Target: LytR C-terminal domain-containing protein, from Ignavibacteria.

Target sequence: MSYNLYSKLLPFNSGNKEIISTNSPTTKIQVEVLNGCGVSGIANRLTDFLREKSFDVVNMGNYRSFEIDNSIVIDRSGKLIYAQVIADSIGLNRSNIIQQINKEYLLDVTIILGNDYSQLVPLKKRS

Starting binder sequence: MVKKEQALEALREFLEFAGAPYSEKDIKRQMDEAYSLKPLNLQPALVFIIFAAADYMSPETLESPENLRKHDEIGERLERENQ

This is the structural model for those sequences.
């Protein structure tokens, strides 16, 4: 997370200001999106959807393998409701949530996209 | 399904293979927290192991070919043990 601070600061001027322009004092759910299935651009597509829903995607990348069968949502902050909101928003069963809390992260939720990505609500639109 | 003790032993094995100093109390605590929500299936357990290991080594070390291969070997063993 700490090495991602630059990337968080750099992209904020590029396109998501409309979401942030609400000037809300409420903390946005901070999300990391990892590609675990190897489909090019899939993490970007999910990120676009999440940003439209006012979630704060602070990092995108690849998981270390592309062999994840079923997408996983990880509660990183201990605020399990945030992981549940994310799972619901993307149409993932809450049973796919695991907890792995790390207090040093400025991160609420990690999503690892699996080979089931085409079953997730925001990613079904490929026609 | 991976038993908590199997997942903890696998995490310890990976950290020791990588030469990473770790706290037994800390890794046990993390594993207890994860399993209190629900038992982990194979892939969630392997994901948990790699992210837990990230607390104890640099990204460069974690992603080395040797450590990537070791994590894969652990996954193959856990799969066989839970067949």
């Amino acid at each position: 997370m700490s090495y991602n601070l630059y990337s968080k600061l750099l992209p904020f001027n590029s396109g998501n200001k409309e979401i942030i322009s609400t000037n809300s004092p409420t903390t946005k759910i901070q999300v990391e999106v990892l590609n675990g299935c190897g489909v090019s651009g899939i993490a970007n597509r999910l990120t676009d959807f999440l940003r439209e829903k006012s979630f704060d995607v602070v990092n995108m990348g690849n998981y270390r393998s592309f062999e994840i069968d079923n997408s996983i949502v990880i509660d990183r902050s201990g605020k399990l409701i945030y992981a549940q909101v994310i799972a619901d928003s993307i149409g993932l069963n809450r049973s796919n949530i695991i907890q792995q809390i790390n207090k040093e992260y400025l991160l609420d939720v990690t999503i690892i996209l699996g080979n089931d990505y085409s079953q997730l609500v925001p990613l079904k639109k490929r026609s | 399904m991976v038993k908590k003790e199997q997942a903890l032993e696998a995490l310890r094995e990976f950290l020791e293979f990588a030469g990473a100093p770790y706290s037994e109390k800390d890794i046990k605590r993390q594993m207890d927290e994860a399993y209190s929500l629900k038992p982990l299936n194979l892939q969630p357990a392997l994901v948990f192991i790699i992210f837990a290991a990230a607390d104890y080594m640099s990204p460069e070390t974690l992603e080395s070919p040797e450590n990537l291969r070791k994590h894969d070997e652990i996954g193959e063993r856990l799969e066989r043990e839970n067949q």

Every structure and every verdict on binding below is computed, a prediction resting on a model of the interface rather than on any measurement.

## Trial 1: Asp72Trp

The starting design is the first working design. Its Asp72 sits on helix 5 and only grazes the target's Arg64. The mutation swaps this small, negatively charged side chain for a large aromatic one. Does the Asp72Trp variant enhance binding of the binder to the target?

Prediction: No, binding is unaltered, give or take, and the working design stays as it is.

Trp72 finds no lasting partner on the target. Elsewhere, the binder's Gln30 gains a hydrogen bond to the target's Gln100, while Phe48 loses its backbone hydrogen bond to that same residue. A likely reason for the level result is that Asp72 contributes little in this pose, so little is lost with it.

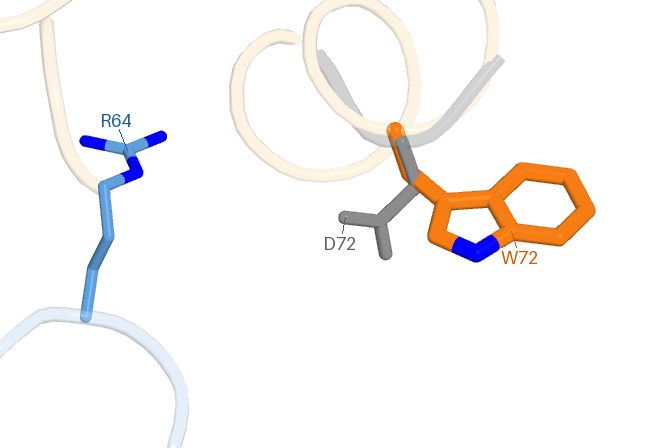
Close-up of Asp72Trp, with the old side chain in gray, the new one in orange and the target's Arg64 in blue. Only one of the repeated predictions is pictured each time, with dashes for its possible hydrogen bonds; the text counts only contacts that most of the models share.

## Trial 2: Phe51Ile

Phe51 lies on helix 3 of the binder, against the target's Tyr63, Ile74, Gln100 and Ile112. Isoleucine is still hydrophobic, but smaller and not aromatic. Phe51Ile: keep or toss, binding-wise?

Prediction: Toss; binding is expected to worsen, so Phe51 stays in the working design.

Ile51 keeps only Gln100 of the four target residues. Contacts made by the binder's Pro44 with Ile98 and by its His71 with Arg64 disappear too. The smaller side chain probably cannot cover the surface that phenylalanine covers.

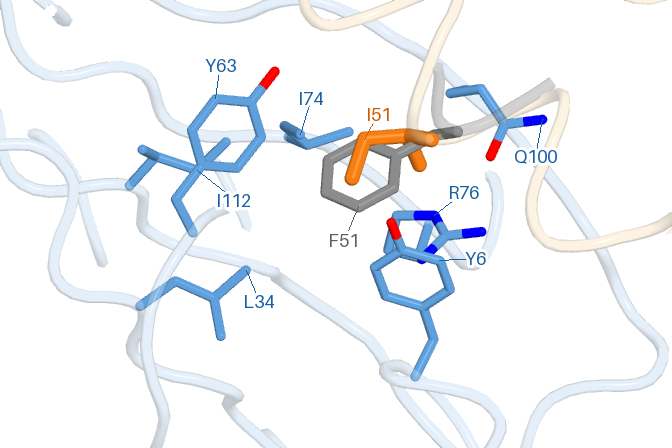
Close-up of Phe51Ile with the target's Tyr6, Leu34, Tyr63, Ile74, Arg76, Gln100 and Ile112.

## Trial 3: Phe51Trp

The same position now goes the other way in size. Phe51 still touches the target's Tyr63, Ile74, Gln100 and Ile112, and tryptophan is aromatic but bulkier. How would you summarise the binding consequence of the Phe51Trp variant for the target?

Prediction: Much reduced binding; the working design is unchanged.

The model cannot settle on a reliable placement for this variant, so there are no new contacts to read. One inference is that the site has little room for a side chain larger than phenylalanine.

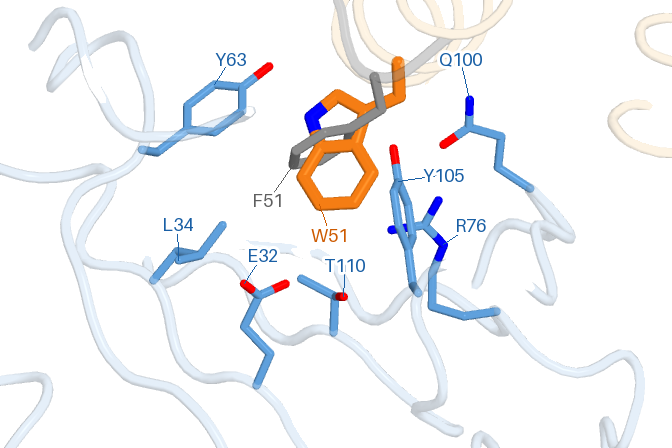
Close-up of Phe51Trp with the target's Glu32, Leu34, Tyr63, Arg76, Gln100, Tyr105 and Thr110.

## Trial 4: Gln43Glu

Gln43, on helix 3, uses its side chain to hydrogen-bond to the backbone of the target's Glu67 and Asp69, and it also rests against Ile68 and Asp69. Glutamate is nearly the same size but carries a negative charge, and Asp69 is negative as well. So if I introduce Gln43Glu, does binding go down?

Prediction: No, it goes up, and Gln43Glu joins the working design.

Glu43 stays against Ile68 and Asp69. It hydrogen-bonds to the backbone of Asp69 and Asn70 and makes a further hydrogen bond to Asn70, though its charge does sit near that of Asp69. The added bonding to Asn70 may outweigh the repulsion. Other contacts shift as well: the binder's Gln30 now hydrogen-bonds to the target's Gln100.

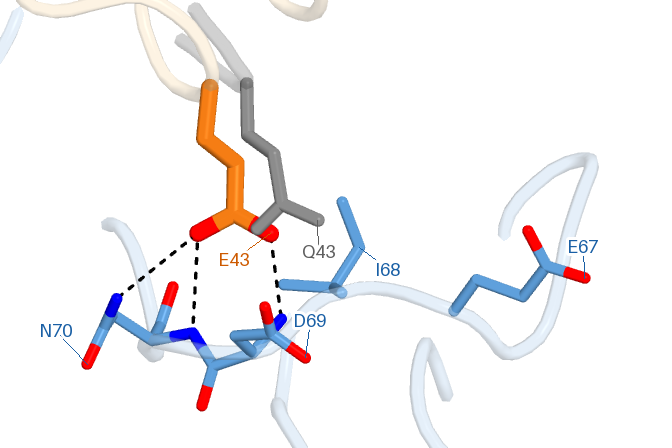
Close-up of Gln43Glu with the target's Glu67, Ile68, Asp69 and Asn70.

## Trial 5: Phe48Gly

In the working design Phe48, on helix 3, lies against the target's Gln99 and Gln100. Glycine removes the side chain altogether. How would Phe48Gly change the binder's engagement with the target?

Prediction: It weakens engagement, so Phe48 stays.

Gly48 only brushes the target's Ile98 and Gln100. The binder's Leu37 and Leu40 both lose contact with Ile98, and its Asp55 loses a hydrogen bond to Gln100. A new hydrogen bond from Ser36 to Gln99 does not make up the difference. With no side chain, glycine probably leaves this patch uncovered.

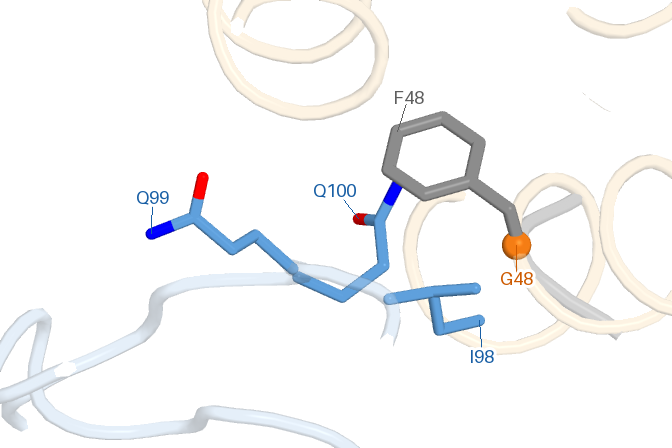
Close-up of Phe48Gly with the target's Ile98, Gln99 and Gln100.

## Trial 6: Phe51Val

Back at position 51, the phenylalanine of the working design now reaches the target's Tyr63, Ile74, Arg76, Gln100, Thr110 and Ile112. Valine is hydrophobic and much smaller. Assume Phe51Val were introduced. Is binding to the target predicted to drop?

Prediction: Yes, predicted to drop; Phe51 remains.

Val51 holds on to Ile74 and Gln100 only. Its neighbours Ile50 and Ala52 pick up contacts with Tyr63 and Gln100, without rescuing the result. As with isoleucine, lost size and aromatic surface are the likely cause.

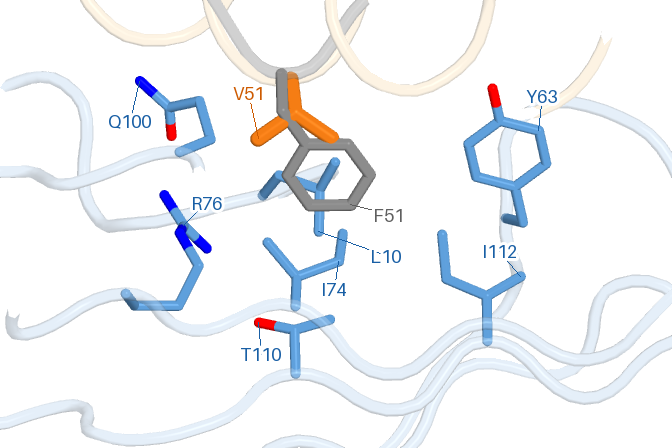
Close-up of Phe51Val with the target's Leu10, Tyr63, Ile74, Arg76, Gln100, Thr110 and Ile112.

## Trial 7: Leu62Thr

Leu62 is on helix 4, where its backbone, not its side chain, hydrogen-bonds to the target's Arg64. Threonine is smaller and more polar. Does the Leu62Thr variant enhance binding of the binder to the target?

Prediction: Yes, it enhances binding, and Leu62Thr is carried forward alongside Gln43Glu.

Thr62 itself has no lasting contact with the target, and the backbone hydrogen bond is gone. The one listed gain is the binder's Ile50 touching Tyr63. These contacts do not really explain the improvement.

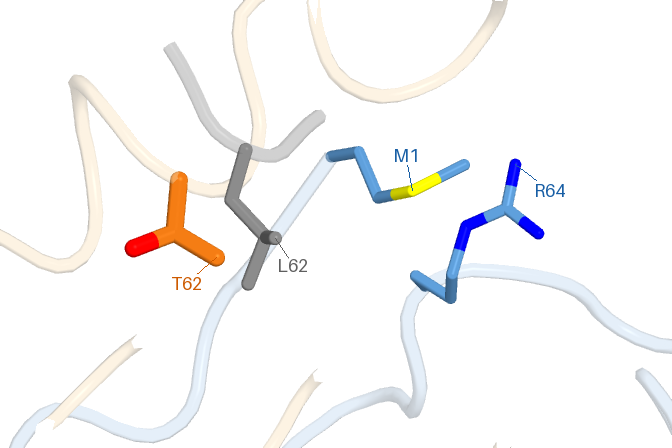
Close-up of Leu62Thr with the target's Met1 and Arg64.

## Trial 8: Leu37Ala

Leu37, on helix 2, nestles among the target's Leu80, Ile97, Ile98 and Gln99. Alanine keeps the hydrophobic character but cuts the side chain back to a stub. Leu37Ala: keep or toss, binding-wise?

Prediction: Toss; binding is expected to worsen by a wide margin, and Leu37 stays.

No trustworthy placement emerges for the variant, so its contacts cannot be compared. The likely reason is size: alanine is too short to fill the space leucine occupies among these mostly hydrophobic target residues.

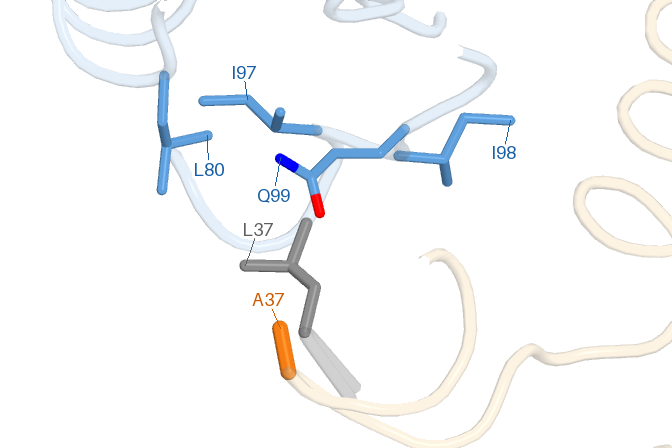
Close-up of Leu37Ala, the variant laid onto the earlier design's pose, with the target's Leu80, Ile97, Ile98 and Gln99.

## Trial 9: His71Glu

His71, on helix 5, hydrogen-bonds to the target's Arg64 and lies against it. Glutamate brings a negative charge near that positive arginine. How would you summarise the binding consequence of the His71Glu variant for the target?

Prediction: Greatly reduced binding; His71 stays in the working design.

Opposite charges attract, so this result may surprise. The model finds no dependable placement for the variant, and the contacts leave the loss unexplained. Charge matching alone is evidently a poor guide here.

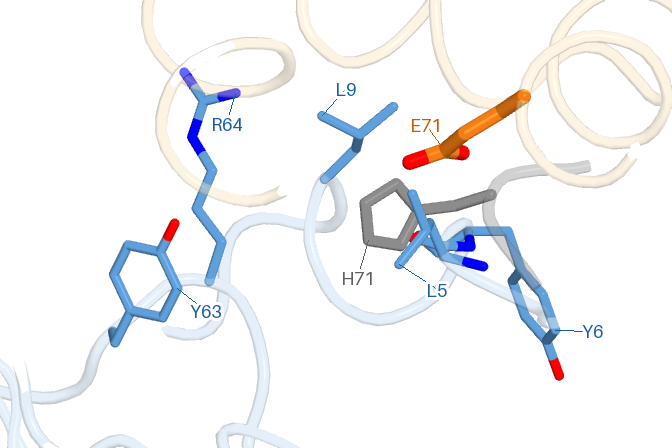
Close-up of His71Glu with the target's Leu5, Tyr6, Leu9, Tyr63 and Arg64.

## Trial 10: Ile50Trp

Ile50, on helix 3, touches the target's Tyr63 and Arg64. Tryptophan offers a far larger, aromatic surface. So if I introduce Ile50Trp, does binding go down?

Prediction: No, it goes up, and the working design now carries Gln43Glu + Leu62Thr + Ile50Trp.

Trp50 meets the same two target residues, Tyr63 and Arg64, while the binder's Phe51 gives up its contact with Arg76. The partners do not change, so the gain may come from the broader aromatic surface laid against them.

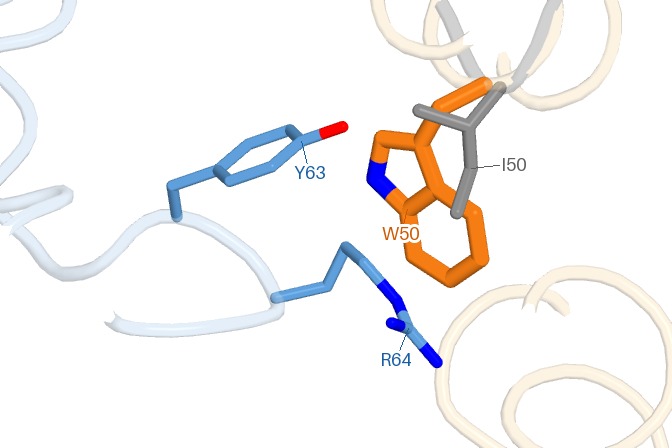
Close-up of Ile50Trp with the target's Tyr63 and Arg64.

## Trial 11: Leu46Ile

Leu46 is also on helix 3, but it makes only marginal contact with the target's Tyr63. Isoleucine has the same atoms in a different branching. How would Leu46Ile change the binder's engagement with the target?

Prediction: It leaves engagement essentially unchanged, and the working design keeps Leu46.

Ile46 has the same marginal contact with Tyr63. A near-equal swap at the edge of the interface plausibly has little to alter.

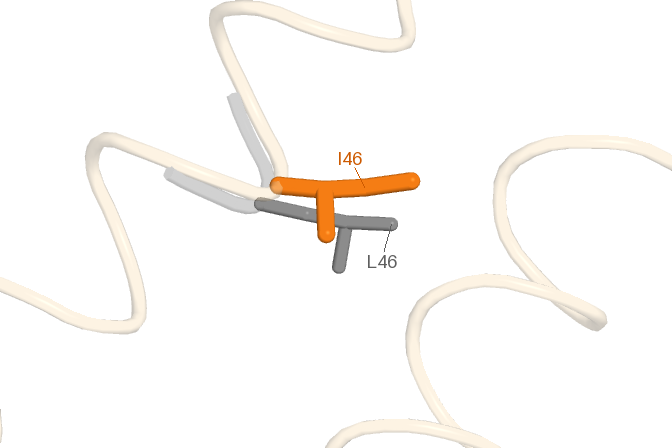
Close-up of Leu46Ile, where no target residue is close enough to be drawn.

## Trial 12: Phe48Ser

Phe48 again lies against the target's Gln99 and Gln100. Serine is small like glycine, but has a polar hydroxyl group. Assume Phe48Ser were introduced. Is binding to the target predicted to drop?

Prediction: No, predicted to stay about level; the working design keeps Phe48.

Ser48 hydrogen-bonds to Gln100, and the binder's Ser36 gains a hydrogen bond to Gln99. In exchange, Leu37 and Leu40 lose contact with Ile98. Serine's polarity probably suits the glutamines well enough to offset the lost bulk, which glycine cannot do.

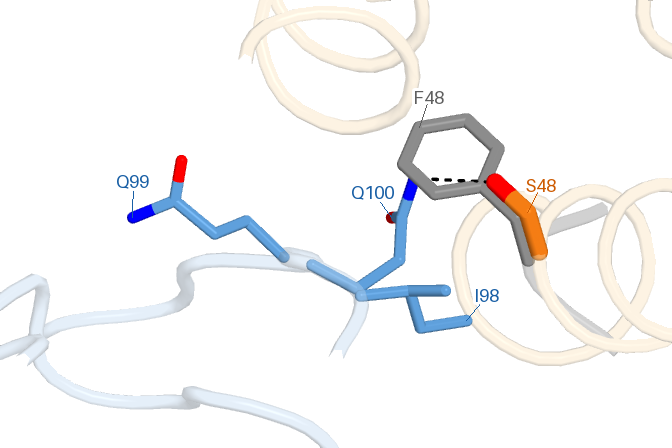
Close-up of Phe48Ser with the target's Ile98, Gln99 and Gln100.

## Trial 13: Asp72Ile

Asp72 no longer just grazes the target: in the current working design it forms a salt bridge with Arg64. Isoleucine is hydrophobic and uncharged. Does the Asp72Ile variant enhance binding of the binder to the target?

Prediction: No, it reduces binding severely, so Asp72 stays.

Ile72 makes no lasting contact, and the backbone hydrogen bond from the binder's Leu68 to Arg64 vanishes too. Losing the charge that pairs with Arg64 is the likely reason.

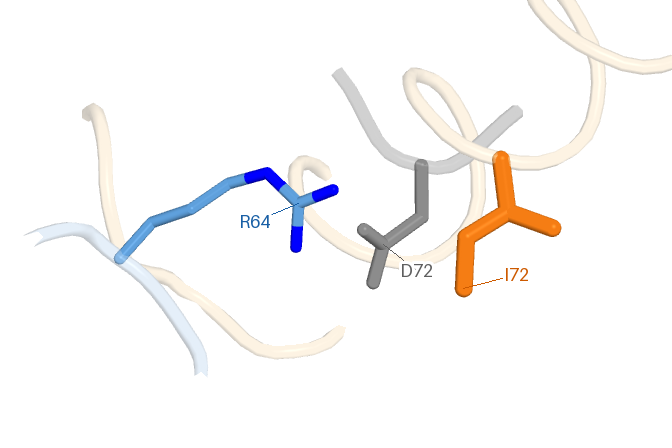
Close-up of Asp72Ile with the target's Arg64.

## Trial 14: Leu40Lys

Leu40 sits in a loop of the binder and rests against the target's Ile98. Lysine replaces that greasy side chain with a long, positively charged one. Leu40Lys: keep or toss, binding-wise?

Prediction: Toss; binding is expected to worsen greatly, and Leu40 stays.

Lys40 has no lasting partner on the target. The binder's Phe48 loses Gln99, although Ser36 gains a hydrogen bond to it. A charged group is probably a poor match for hydrophobic Ile98.

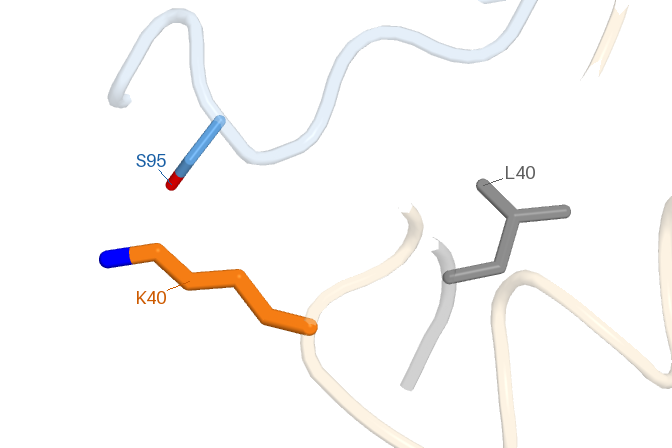
Close-up of Leu40Lys, the old binder laid onto the new pose, with the target's Ser95.

## Trial 15: Asp72Lys

Asp72 still forms its salt bridge with the target's Arg64. Lysine reverses the charge. How would you summarise the binding consequence of the Asp72Lys variant for the target?

Prediction: Reduced binding; Asp72 is retained.

Lys72 turns to a different partner, forming a salt bridge with the target's Glu67. Meanwhile the binder's Gln30 loses its hydrogen bond to Gln100, and Phe51 loses contact with Leu34. The new ion pair seems not to repay the loss of the one with Arg64.

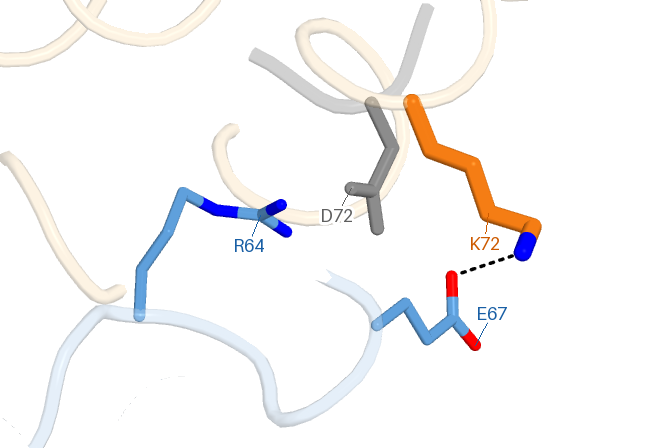
Close-up of Asp72Lys with the target's Arg64 and Glu67.

## Trial 16: Pro59Val

Pro59, on helix 4, leans against the target's Lys8. Valine is of similar size and also hydrophobic. So if I introduce Pro59Val, does binding go down?

Prediction: No, it holds roughly steady, and the working design keeps Pro59.

Val59 leaves Lys8 and touches the target's Leu5 instead. One modest contact replaces another, which plausibly accounts for the level outcome.

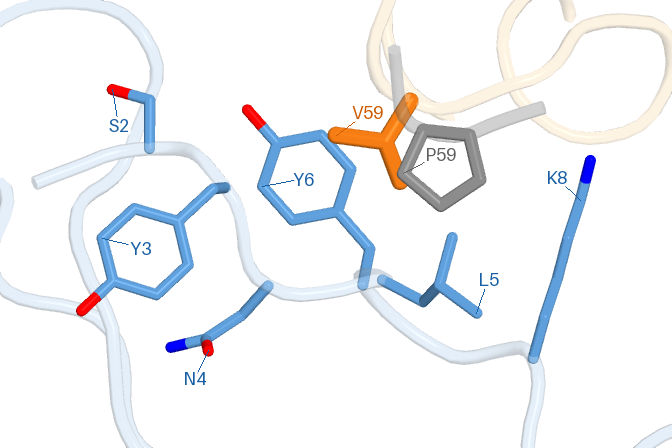
Close-up of Pro59Val with the target's Ser2, Tyr3, Asn4, Leu5, Tyr6 and Lys8.

## Trial 17: Leu68Asp

Leu68, on helix 5, makes a backbone hydrogen bond to the target's Arg64 and also lays its side chain against it. Aspartate is shorter and negatively charged. How would Leu68Asp change the binder's engagement with the target?

Prediction: It weakens engagement, so Leu68 stays.

The backbone hydrogen bond survives, and Asp68 adds a salt bridge with Arg64, but leucine's side-chain packing is gone. That packing may be worth more here than a second negative charge beside Asp72.

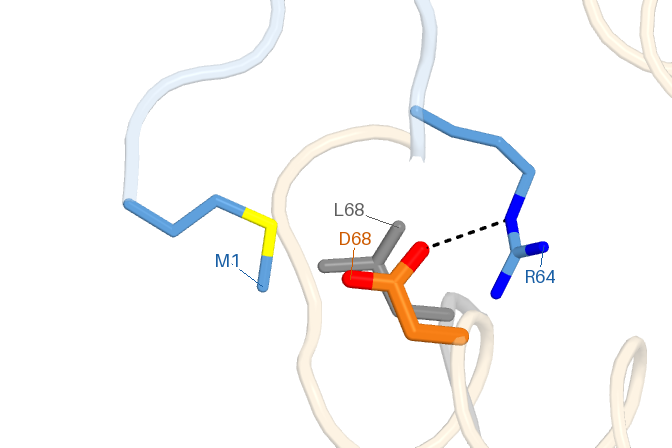
Close-up of Leu68Asp with the target's Met1 and Arg64.

## The best design

The best design is the one carrying Gln43Glu + Leu62Thr + Ile50Trp, and it is predicted to bind far better than the start.

Final binder sequence: MVKKEQALEALREFLEFAGAPYSEKDIKRQMDEAYSLKPLNLEPALVFIWFAAADYMSPETTESPENLRKHDEIGERLERENQ

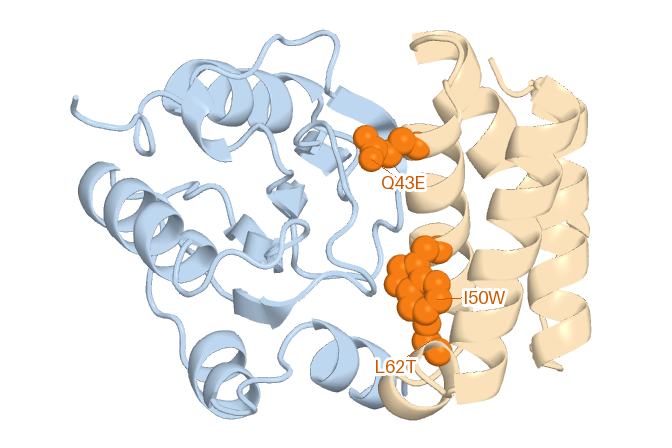
The whole final complex, with the target in pale blue, the binder in pale orange and the side chains that differ from the start as orange spheres.

## What this target wants from a binder

The predictions favor a hydrophobic core built from helix 3 and the stretch around Leu37 and Leu40. Position 51 wants phenylalanine: isoleucine and valine fall short, and tryptophan fares far worse. Position 37 wants leucine's length against the target's Ile97 and Ile98, and position 40 wants a hydrophobic side chain near Ile98, not lysine. Position 50 favors broad, aromatic tryptophan beside Tyr63 and Arg64.

Around that core, polar chemistry has to be placed with care. Glutamate at 43 suits the Asp69–Asn70 loop, despite the nearby negative charge. Position 48 accepts phenylalanine or serine, but not bare glycine.

Arg64 favors Asp72, Leu68 and His71 together. Adding acid at 68 or 71 is predicted to hurt, so more negative charge is not automatically better. At 72, isoleucine and lysine both lose ground once the salt bridge is present; tryptophan came out level, but only in the starting design, where that bridge was absent.

Positions 46 and 59 tolerate the similar-sized swaps tried. Threonine at 62 is favored for reasons the contacts do not reveal, so it is best taken as an observation about this design, not a rule.